Target: Desulfoferrodoxin ferrous iron-binding domain-containing protein, MVTKTKQTIEACTEDIFCGVNMVEDPKQATDLEKKHLPIITAPKKVKKGECFEVTVEVGKLLKHPNEPGHFIQFIELYAGDTYLARMDFTAKTTCPVMKACVSLDHAHGKLRTFERCNLHGTWENDVDIEVIE
Starting nanobody, the first baseline, numbered sequentially along the chain: EVQLVESGGGLVQAGGSLRLSCAASGFTISGSWATWYRQAPGKEREWVAAIDPDGTTYYADSVKGRFTISRDNSKNTVYLQMNSLKPEDTAVYYCNVFTLRGGGVTEDYWGQGTQVTVSS

A model of the two together, with the target as the first chain:
């Protein structure tokens, strides 16, 4: 296990000022990791300048609580270091799913996401994406 | 070509049982994540139950103890056994299957749904 895996997550859950959590191997994820890992659904390849849909969902693997004392506050989406979109959620009222239509002119290599649980910190994930002509 | 076809829905009296099937073709479910969702008219889609590639199962609190998700890899099919049905379980039930590749999903497969109606 690498340092950014289960051990980092466990240390973070005991510290309200936790850094960003990451799951290196979703196949070996704990229940806590499954509840928090933001899952990006997107095509592997997209045409330059053409709109495509990206979905980011928290709780896709294992449902996350959605109550005033324990919920997902926001999801952010980036292409590499370039900010794309953010959705803020209201406990109980909104489900932690963000859909964005994205158009990319440059290869950034990755789509990146961050989400914030009010109790368990900020969680990140990324996927490769190729921009083709 | 990938297809997911749900079946087994119908009209049932409260307290009764139904078994839903989600048959996959065009890919093998043994390495996939499978989830049942339901949607009642005018309501948001609700996560119901999931089974991971290792066979571990998860349930929404509203169905825990009454519903059982399972898979049969030899038949390439996911099941939802629904017992002690209540009128509140009335909904269109959808099967969702996907494979994680790294931290993401490239293709997310959905069936067209099967209606379950529970009369009081």
The structures and every change in binding described here were predicted, not measured.

The first mutant had a single edit, asparagine in place of Asp52, in the second binding loop (CDR2). Predicted binding was reduced. In the baseline, the binder's Asp52 formed a salt bridge with the target's Lys34. Asparagine is similar in size but has no charge, so the loss of that ionic partner probably explains the result. The mutant's own contacts could not be placed with confidence. The baseline stayed as it was.

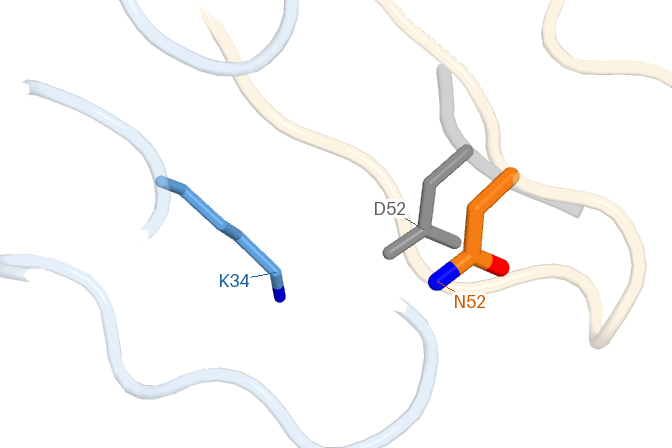
Close-up of asparagine in place of Asp52, with the old side chain in gray, the new one in orange and the target's Lys34 in blue. Here and below, any dashes link polar atoms that lie close in one sampled model; the text goes by what most predictions agree on, which may be fewer bonds.

The next mutant combined three edits: asparagine in place of Asp52, aspartate in place of Tyr58 (also CDR2) and isoleucine in place of Val105 in CDR3. Predicted binding was improved. Tyr58 had hydrogen-bonded to Lys34 and packed on Leu62 of the target. Asp58 kept the Leu62 contact and formed a salt bridge with Lys34, though it also sat near the like-charged Asp31. Asn52 now hardly met Lys34, so the negative charge facing that lysine had in effect moved from position 52 to 58, which may be why Asn52 was tolerated here. Ile105 still packed on Ile39 and kept its backbone pairing with Ile40, but exchanged Thr41 for Lys60. The gain cannot be divided among the edits. All three were carried forward into the new baseline.

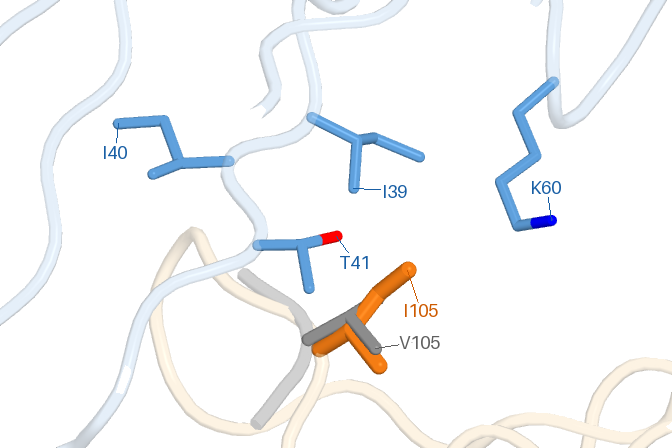
Close-up of isoleucine in place of Val105, with the target's Ile39, Ile40, Thr41 and Lys60.

Another mutant had methionine in place of Trp33 (CDR1), asparagine in place of Thr56 (CDR2) and tryptophan in place of Leu100 (CDR3). It was strongly disfavored by the calculation. In the baseline, Trp33 packed on the target's Pro26, Lys27 and Leu61, and Leu100 on Pro26 and Ile39, while Thr56 made little contact. Two side chains on the same greasy patch had changed size and shape at once, which may have spoiled the fit, but the edits were not separated. The baseline was kept.

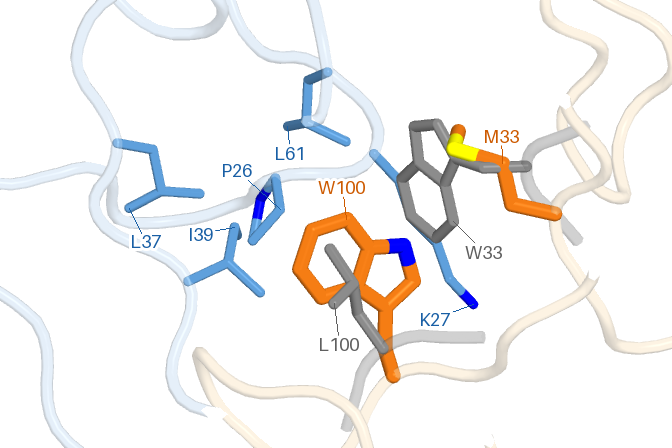
Close-up of methionine in place of Trp33 and tryptophan in place of Leu100, with the target's Pro26, Lys27, Leu37, Ile39 and Leu61.

Leucine in place of Asp58 was then made alone. Predicted binding was greatly reduced. Leucine could in principle still pack on the target's Leu62, but it cannot form a salt bridge with Lys34. Losing the negative charge is the likely reason, even though Asp31 is close by. The baseline was unchanged.

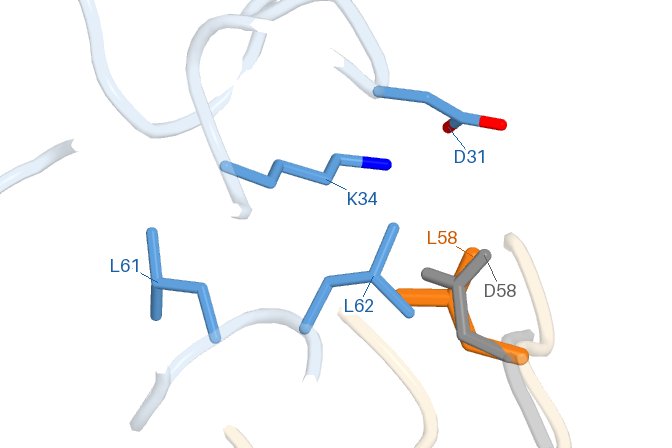
Close-up of leucine in place of Asp58, with the target's Asp31, Lys34, Leu61 and Leu62.

A further mutant had isoleucine in place of Asp58, again as a single edit. The calculation put it far below the baseline, which stayed in place. Isoleucine is branched differently from leucine but is just as uncharged, so the same inference fits: Lys34 was left without its acidic partner.

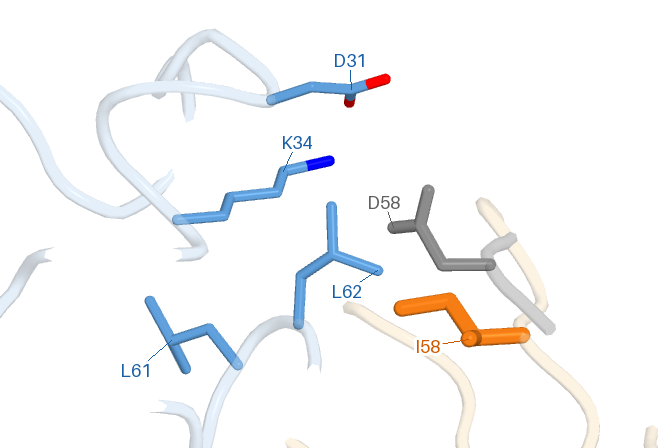
Close-up of isoleucine in place of Asp58, with the target's Asp31, Lys34, Leu61 and Leu62.

Three CDR3 edits came next: alanine in place of Phe98, methionine in place of Leu100 and glutamate in place of Asp108. Predicted binding fell sharply, and none of them was kept. Phe98 had packed on the target's Lys60 and Leu61, and Leu100 on Pro26 and Ile39; Asp108 was only loosely near Lys60. Alanine is far smaller than phenylalanine, so lost packing may have contributed, but the three effects cannot be told apart.

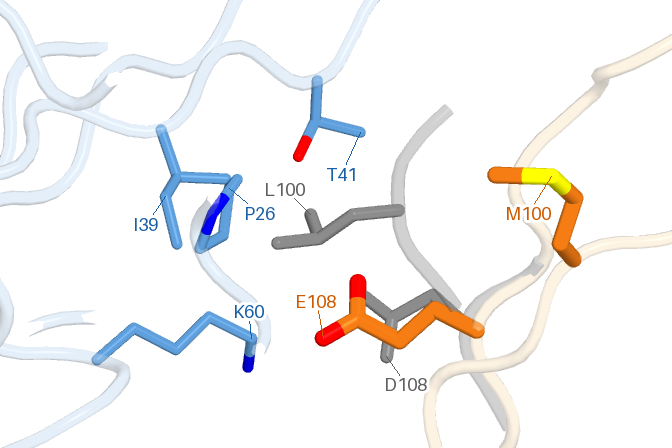
Close-up of methionine in place of Leu100 and glutamate in place of Asp108, laid onto the earlier design's pose, with the target's Pro26, Ile39, Thr41 and Lys60.

Histidine in place of Asn96, at the start of CDR3, was tried alone. It was strongly disfavored by the calculation, and the baseline stood. Asn96 had hydrogen-bonded to the target's Lys60. Histidine is bulkier and may not have preserved that bond, though no reliable contacts were available to confirm this.

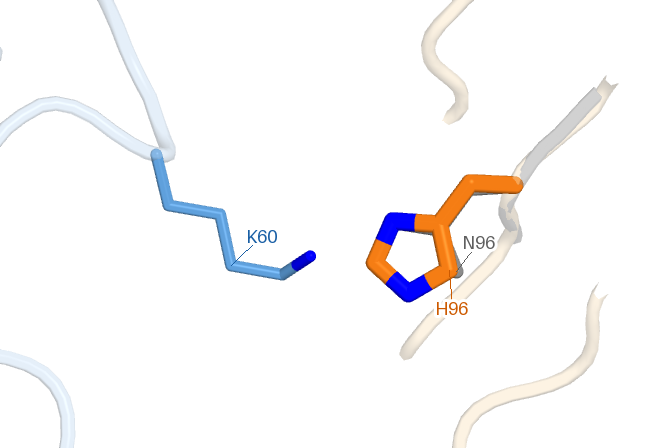
Close-up of histidine in place of Asn96, laid onto the earlier design's pose, with the target's Lys60.

The following mutant had glycine in place of Phe98, leucine in place of Gly104 and methionine in place of Ile105, all in CDR3. Predicted binding was greatly reduced, so the baseline did not change. Phe98 had covered the target's Lys60 and Leu61, Ile105 had packed on Ile39 and Lys60, and Gly104 had lain lightly against Ile40, Asp126 and Val127. Glycine has no side chain with which to replace the phenylalanine ring, a plausible part of the loss, but not one that was isolated.

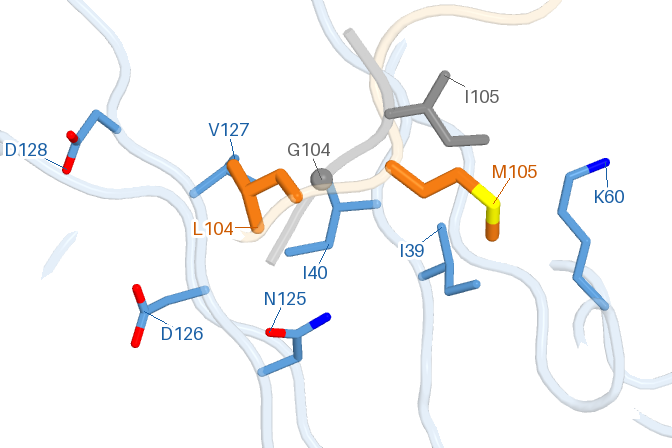
Close-up of leucine in place of Gly104 and methionine in place of Ile105, laid onto the earlier design's pose, with the target's Ile39, Ile40, Lys60, Asn125, Asp126, Val127 and Asp128.

Glycine in place of Pro53 (CDR2) was combined with isoleucine in place of Leu100 and tryptophan in place of Ile105. The calculation disfavored the mutant heavily, and the baseline remained. Pro53 had only a slight contact with the target's Lys27, whereas Leu100 and Ile105 both packed on Ile39. Tryptophan is much larger than isoleucine and may have been too big for its place, but the edits were not tested apart.

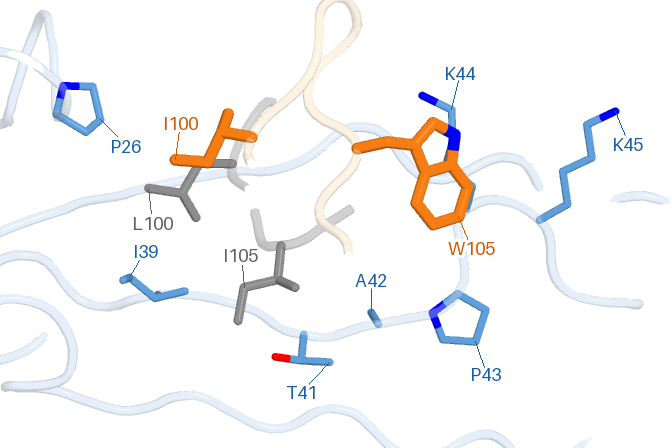
Close-up of isoleucine in place of Leu100 and tryptophan in place of Ile105, laid onto the earlier design's pose, with the target's Pro26, Ile39, Thr41, Ala42, Pro43, Lys44 and Lys45.

Another set was tyrosine in place of Asn52, glutamine in place of Asn96 and serine in place of Phe98. Predicted binding dropped a long way, and nothing was carried forward. Asn52 had barely met the target's Lys34, Asn96 had hydrogen-bonded to Lys60, and Phe98 had packed on Lys60 and Leu61. Serine is small and polar, a poor substitute for an aromatic ring, though its share of the loss is unknown.

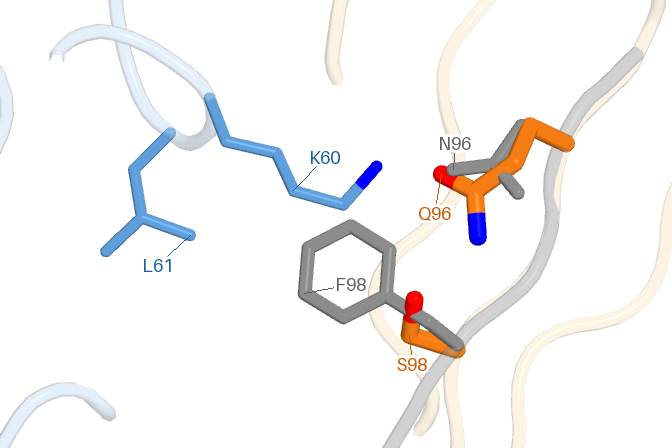
Close-up of glutamine in place of Asn96 and serine in place of Phe98, laid onto the earlier design's pose, with the target's Lys60 and Leu61.

The next mutant had aspartate in place of Thr35 (CDR1), valine in place of Asp58 and valine in place of Gly104. It was strongly disfavored by the calculation, leaving the baseline as before. Thr35 and Gly104 had made only light contacts, the former with the target's Lys60. Asp58 had held the salt bridge with Lys34, which uncharged valine cannot form; that probably contributed, alongside any effect of the other two edits.

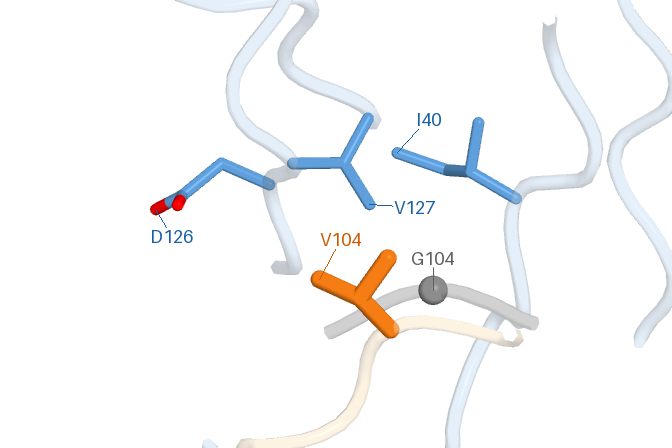
Close-up of valine in place of Gly104, laid onto the earlier design's pose, with the target's Ile40, Asp126 and Val127.

Phenylalanine in place of Leu100, leucine in place of Arg101 and threonine in place of Gly104 were then combined in CDR3. Predicted binding was greatly reduced, and the baseline was retained. Arg101 had sat near the like-charged Lys44 of the target, so removing its charge might have been expected to help. Any such benefit was outweighed. The larger ring at position 100, facing Pro26 and Ile39, is one possible cause among the three.

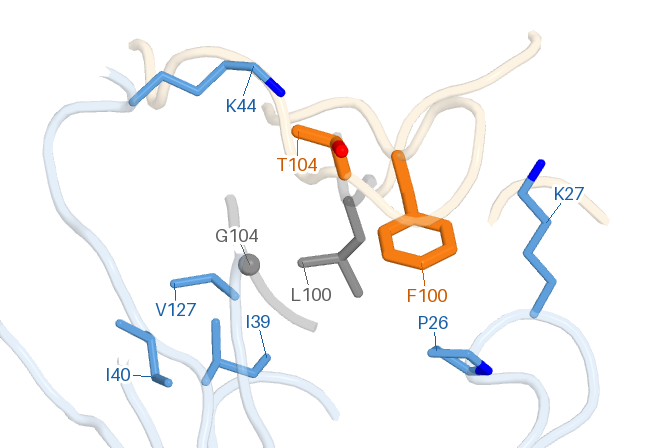
Close-up of phenylalanine in place of Leu100 and threonine in place of Gly104, laid onto the earlier design's pose, with the target's Pro26, Lys27, Ile39, Ile40, Lys44 and Val127.

A mutant with glutamine in place of Leu100, glutamate in place of Gly104 and serine in place of Asp108 also came out far below the baseline in predicted binding, and was dropped. Leu100 had packed on the target's Pro26 and Ile39. Glutamine is polar and suits such greasy neighbors less well, which may explain some of the loss. The other two positions had touched the target only lightly.

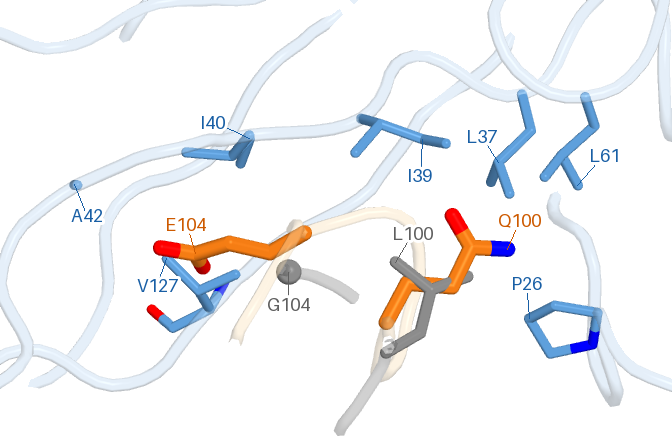
Close-up of glutamine in place of Leu100 and glutamate in place of Gly104, laid onto the earlier design's pose, with the target's Pro26, Leu37, Ile39, Ile40, Ala42, Leu61 and Val127.

Threonine in place of Asp58, proline in place of Asn96 and arginine in place of Gly103 were made together. The calculation strongly disfavored the combination, so the baseline held. Asp58 had bridged to the target's Lys34, Asn96 had hydrogen-bonded to Lys60, and the backbone of Gly103 had bonded to Asn125 and Asp126. Threonine is polar but uncharged, so it could not replace the salt bridge; how much each edit cost is unresolved.

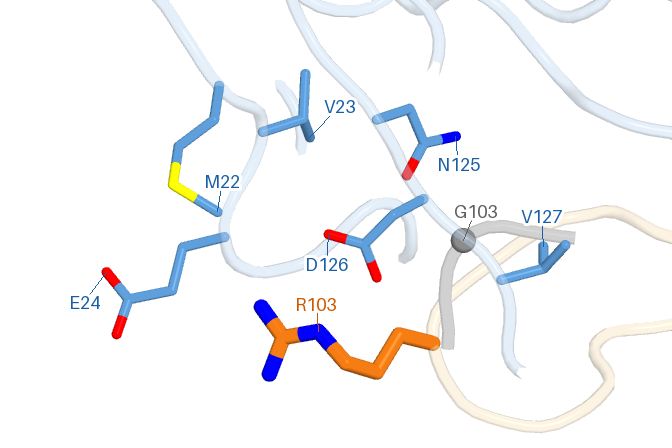
Close-up of arginine in place of Gly103, laid onto the earlier design's pose, with the target's Met22, Val23, Glu24, Asn125, Asp126 and Val127.

Aspartate in place of Ala50, at the edge of CDR2, was a lone edit. Predicted binding was greatly reduced, and the baseline stayed. Ala50 had only brushed the target's Leu61, yet a charged side chain beside a greasy leucine is an unfavorable match, which probably accounts for the drop.

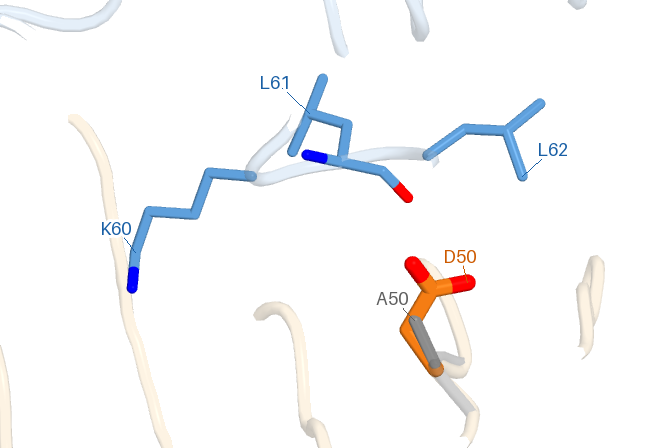
Close-up of aspartate in place of Ala50, laid onto the earlier design's pose, with the target's Lys60, Leu61 and Leu62.

Asparagine in place of Ile105 was likewise tested alone. It was strongly disfavored by the calculation and not adopted. Ile105 had packed on the target's Ile39 and Lys60 while its backbone paired with Ile40. Asparagine is polar, so it was probably a poor partner for Ile39.

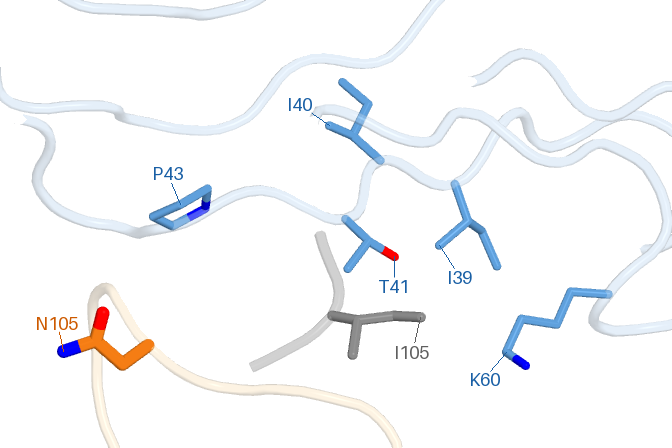
Close-up of asparagine in place of Ile105, laid onto the earlier design's pose, with the target's Ile39, Ile40, Thr41, Pro43 and Lys60.

Three acidic edits followed: glutamate in place of Asp54 (CDR2), glutamate in place of Asp58 and glutamate in place of Gly102 (CDR3). Predicted binding was improved, and all three entered the new baseline. Asp54 had scarcely reached the target's Lys27; Glu54, with its longer side chain, packed on it and hydrogen-bonded to Gln28. Glu58 kept the salt bridge with Lys34 and the nearby Asp31, while Glu102 came close to the like-charged Asp128, which is not an obvious benefit. Elsewhere, Asn52 gained a hydrogen bond to the backbone of Lys27. The longer reach of Glu54 may have helped, but this mutant alone could not show which edit mattered.

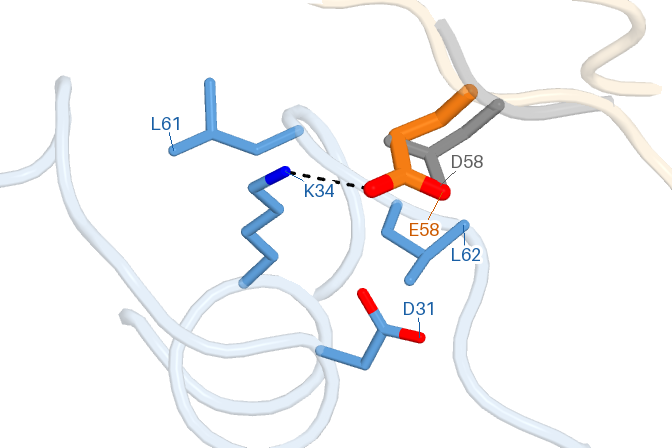
Close-up of glutamate in place of Asp58, with the target's Asp31, Lys34, Leu61 and Leu62.

The next mutant had aspartate in place of Glu58, with Glu54 and Glu102 retained. Predicted binding was improved again, and the edit was adopted. Asp58 kept the salt bridge with the target's Lys34, the packing on Leu62 and the uneasy closeness to Asp31, but lost the packing on Lys34. The listed contacts therefore do not explain the gain; the shorter side chain may simply fit better. The comparison also suggests that Glu58 was not what had helped the previous mutant.

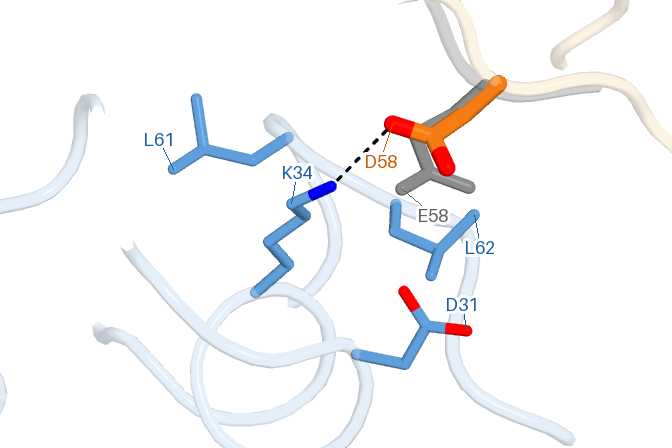
Close-up of aspartate in place of Glu58, with the target's Asp31, Lys34, Leu61 and Leu62.

This last mutant was the overall best, with predicted binding far better than the starting design's and an interface modelled with moderate confidence. It differed from the start by Asn52, Glu54, Asp58, Glu102 and Ile105: EVQLVESGGGLVQAGGSLRLSCAASGFTISGSWATWYRQAPGKEREWVAAINPEGTTDYADSVKGRFTISRDNSKNTVYLQMNSLKPEDTAVYYCNVFTLREGGITEDYWGQGTQVTVSS

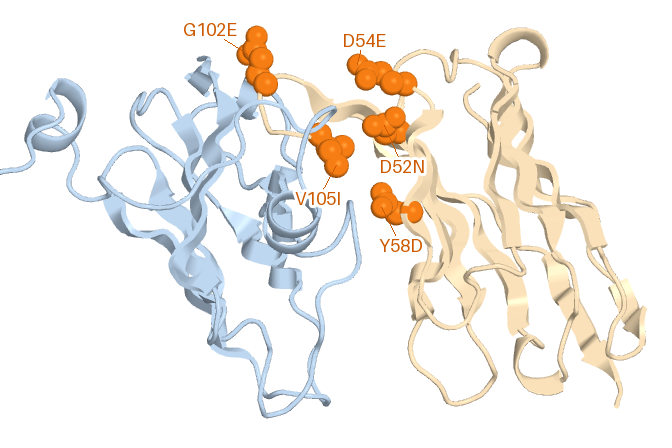
The whole final complex, with the target in pale blue, the binder in pale orange and the side chains that differ from the start shown as orange spheres.

For this target, the predictions favor a short acidic side chain at binder position 58, facing Lys34. Aspartate did better than glutamate, and leucine and isoleucine each failed badly on their own. Position 105 wants a greasy, branched side chain against Ile39: isoleucine was kept and asparagine alone was heavily disfavored, while methionine and tryptophan appeared only in losing combinations. Small, uncharged Ala50 is best left alone, as is Asn96, which bonds to Lys60.

Other lessons are less certain because the edits came together. Trp33, Phe98 and Leu100 form the greasy part of the interface, over Pro26, Lys27, Ile39, Lys60 and Leu61, and every mutant that altered them lost heavily. The same was true of Gly103 and Gly104, so larger side chains there look risky. Glu54 is a promising partner for Lys27 and Gln28, but was never tested alone. Asn52 did worse alone in the starting design, yet sits well beside Asp58, a reminder that an edit's predicted value depends on its surroundings.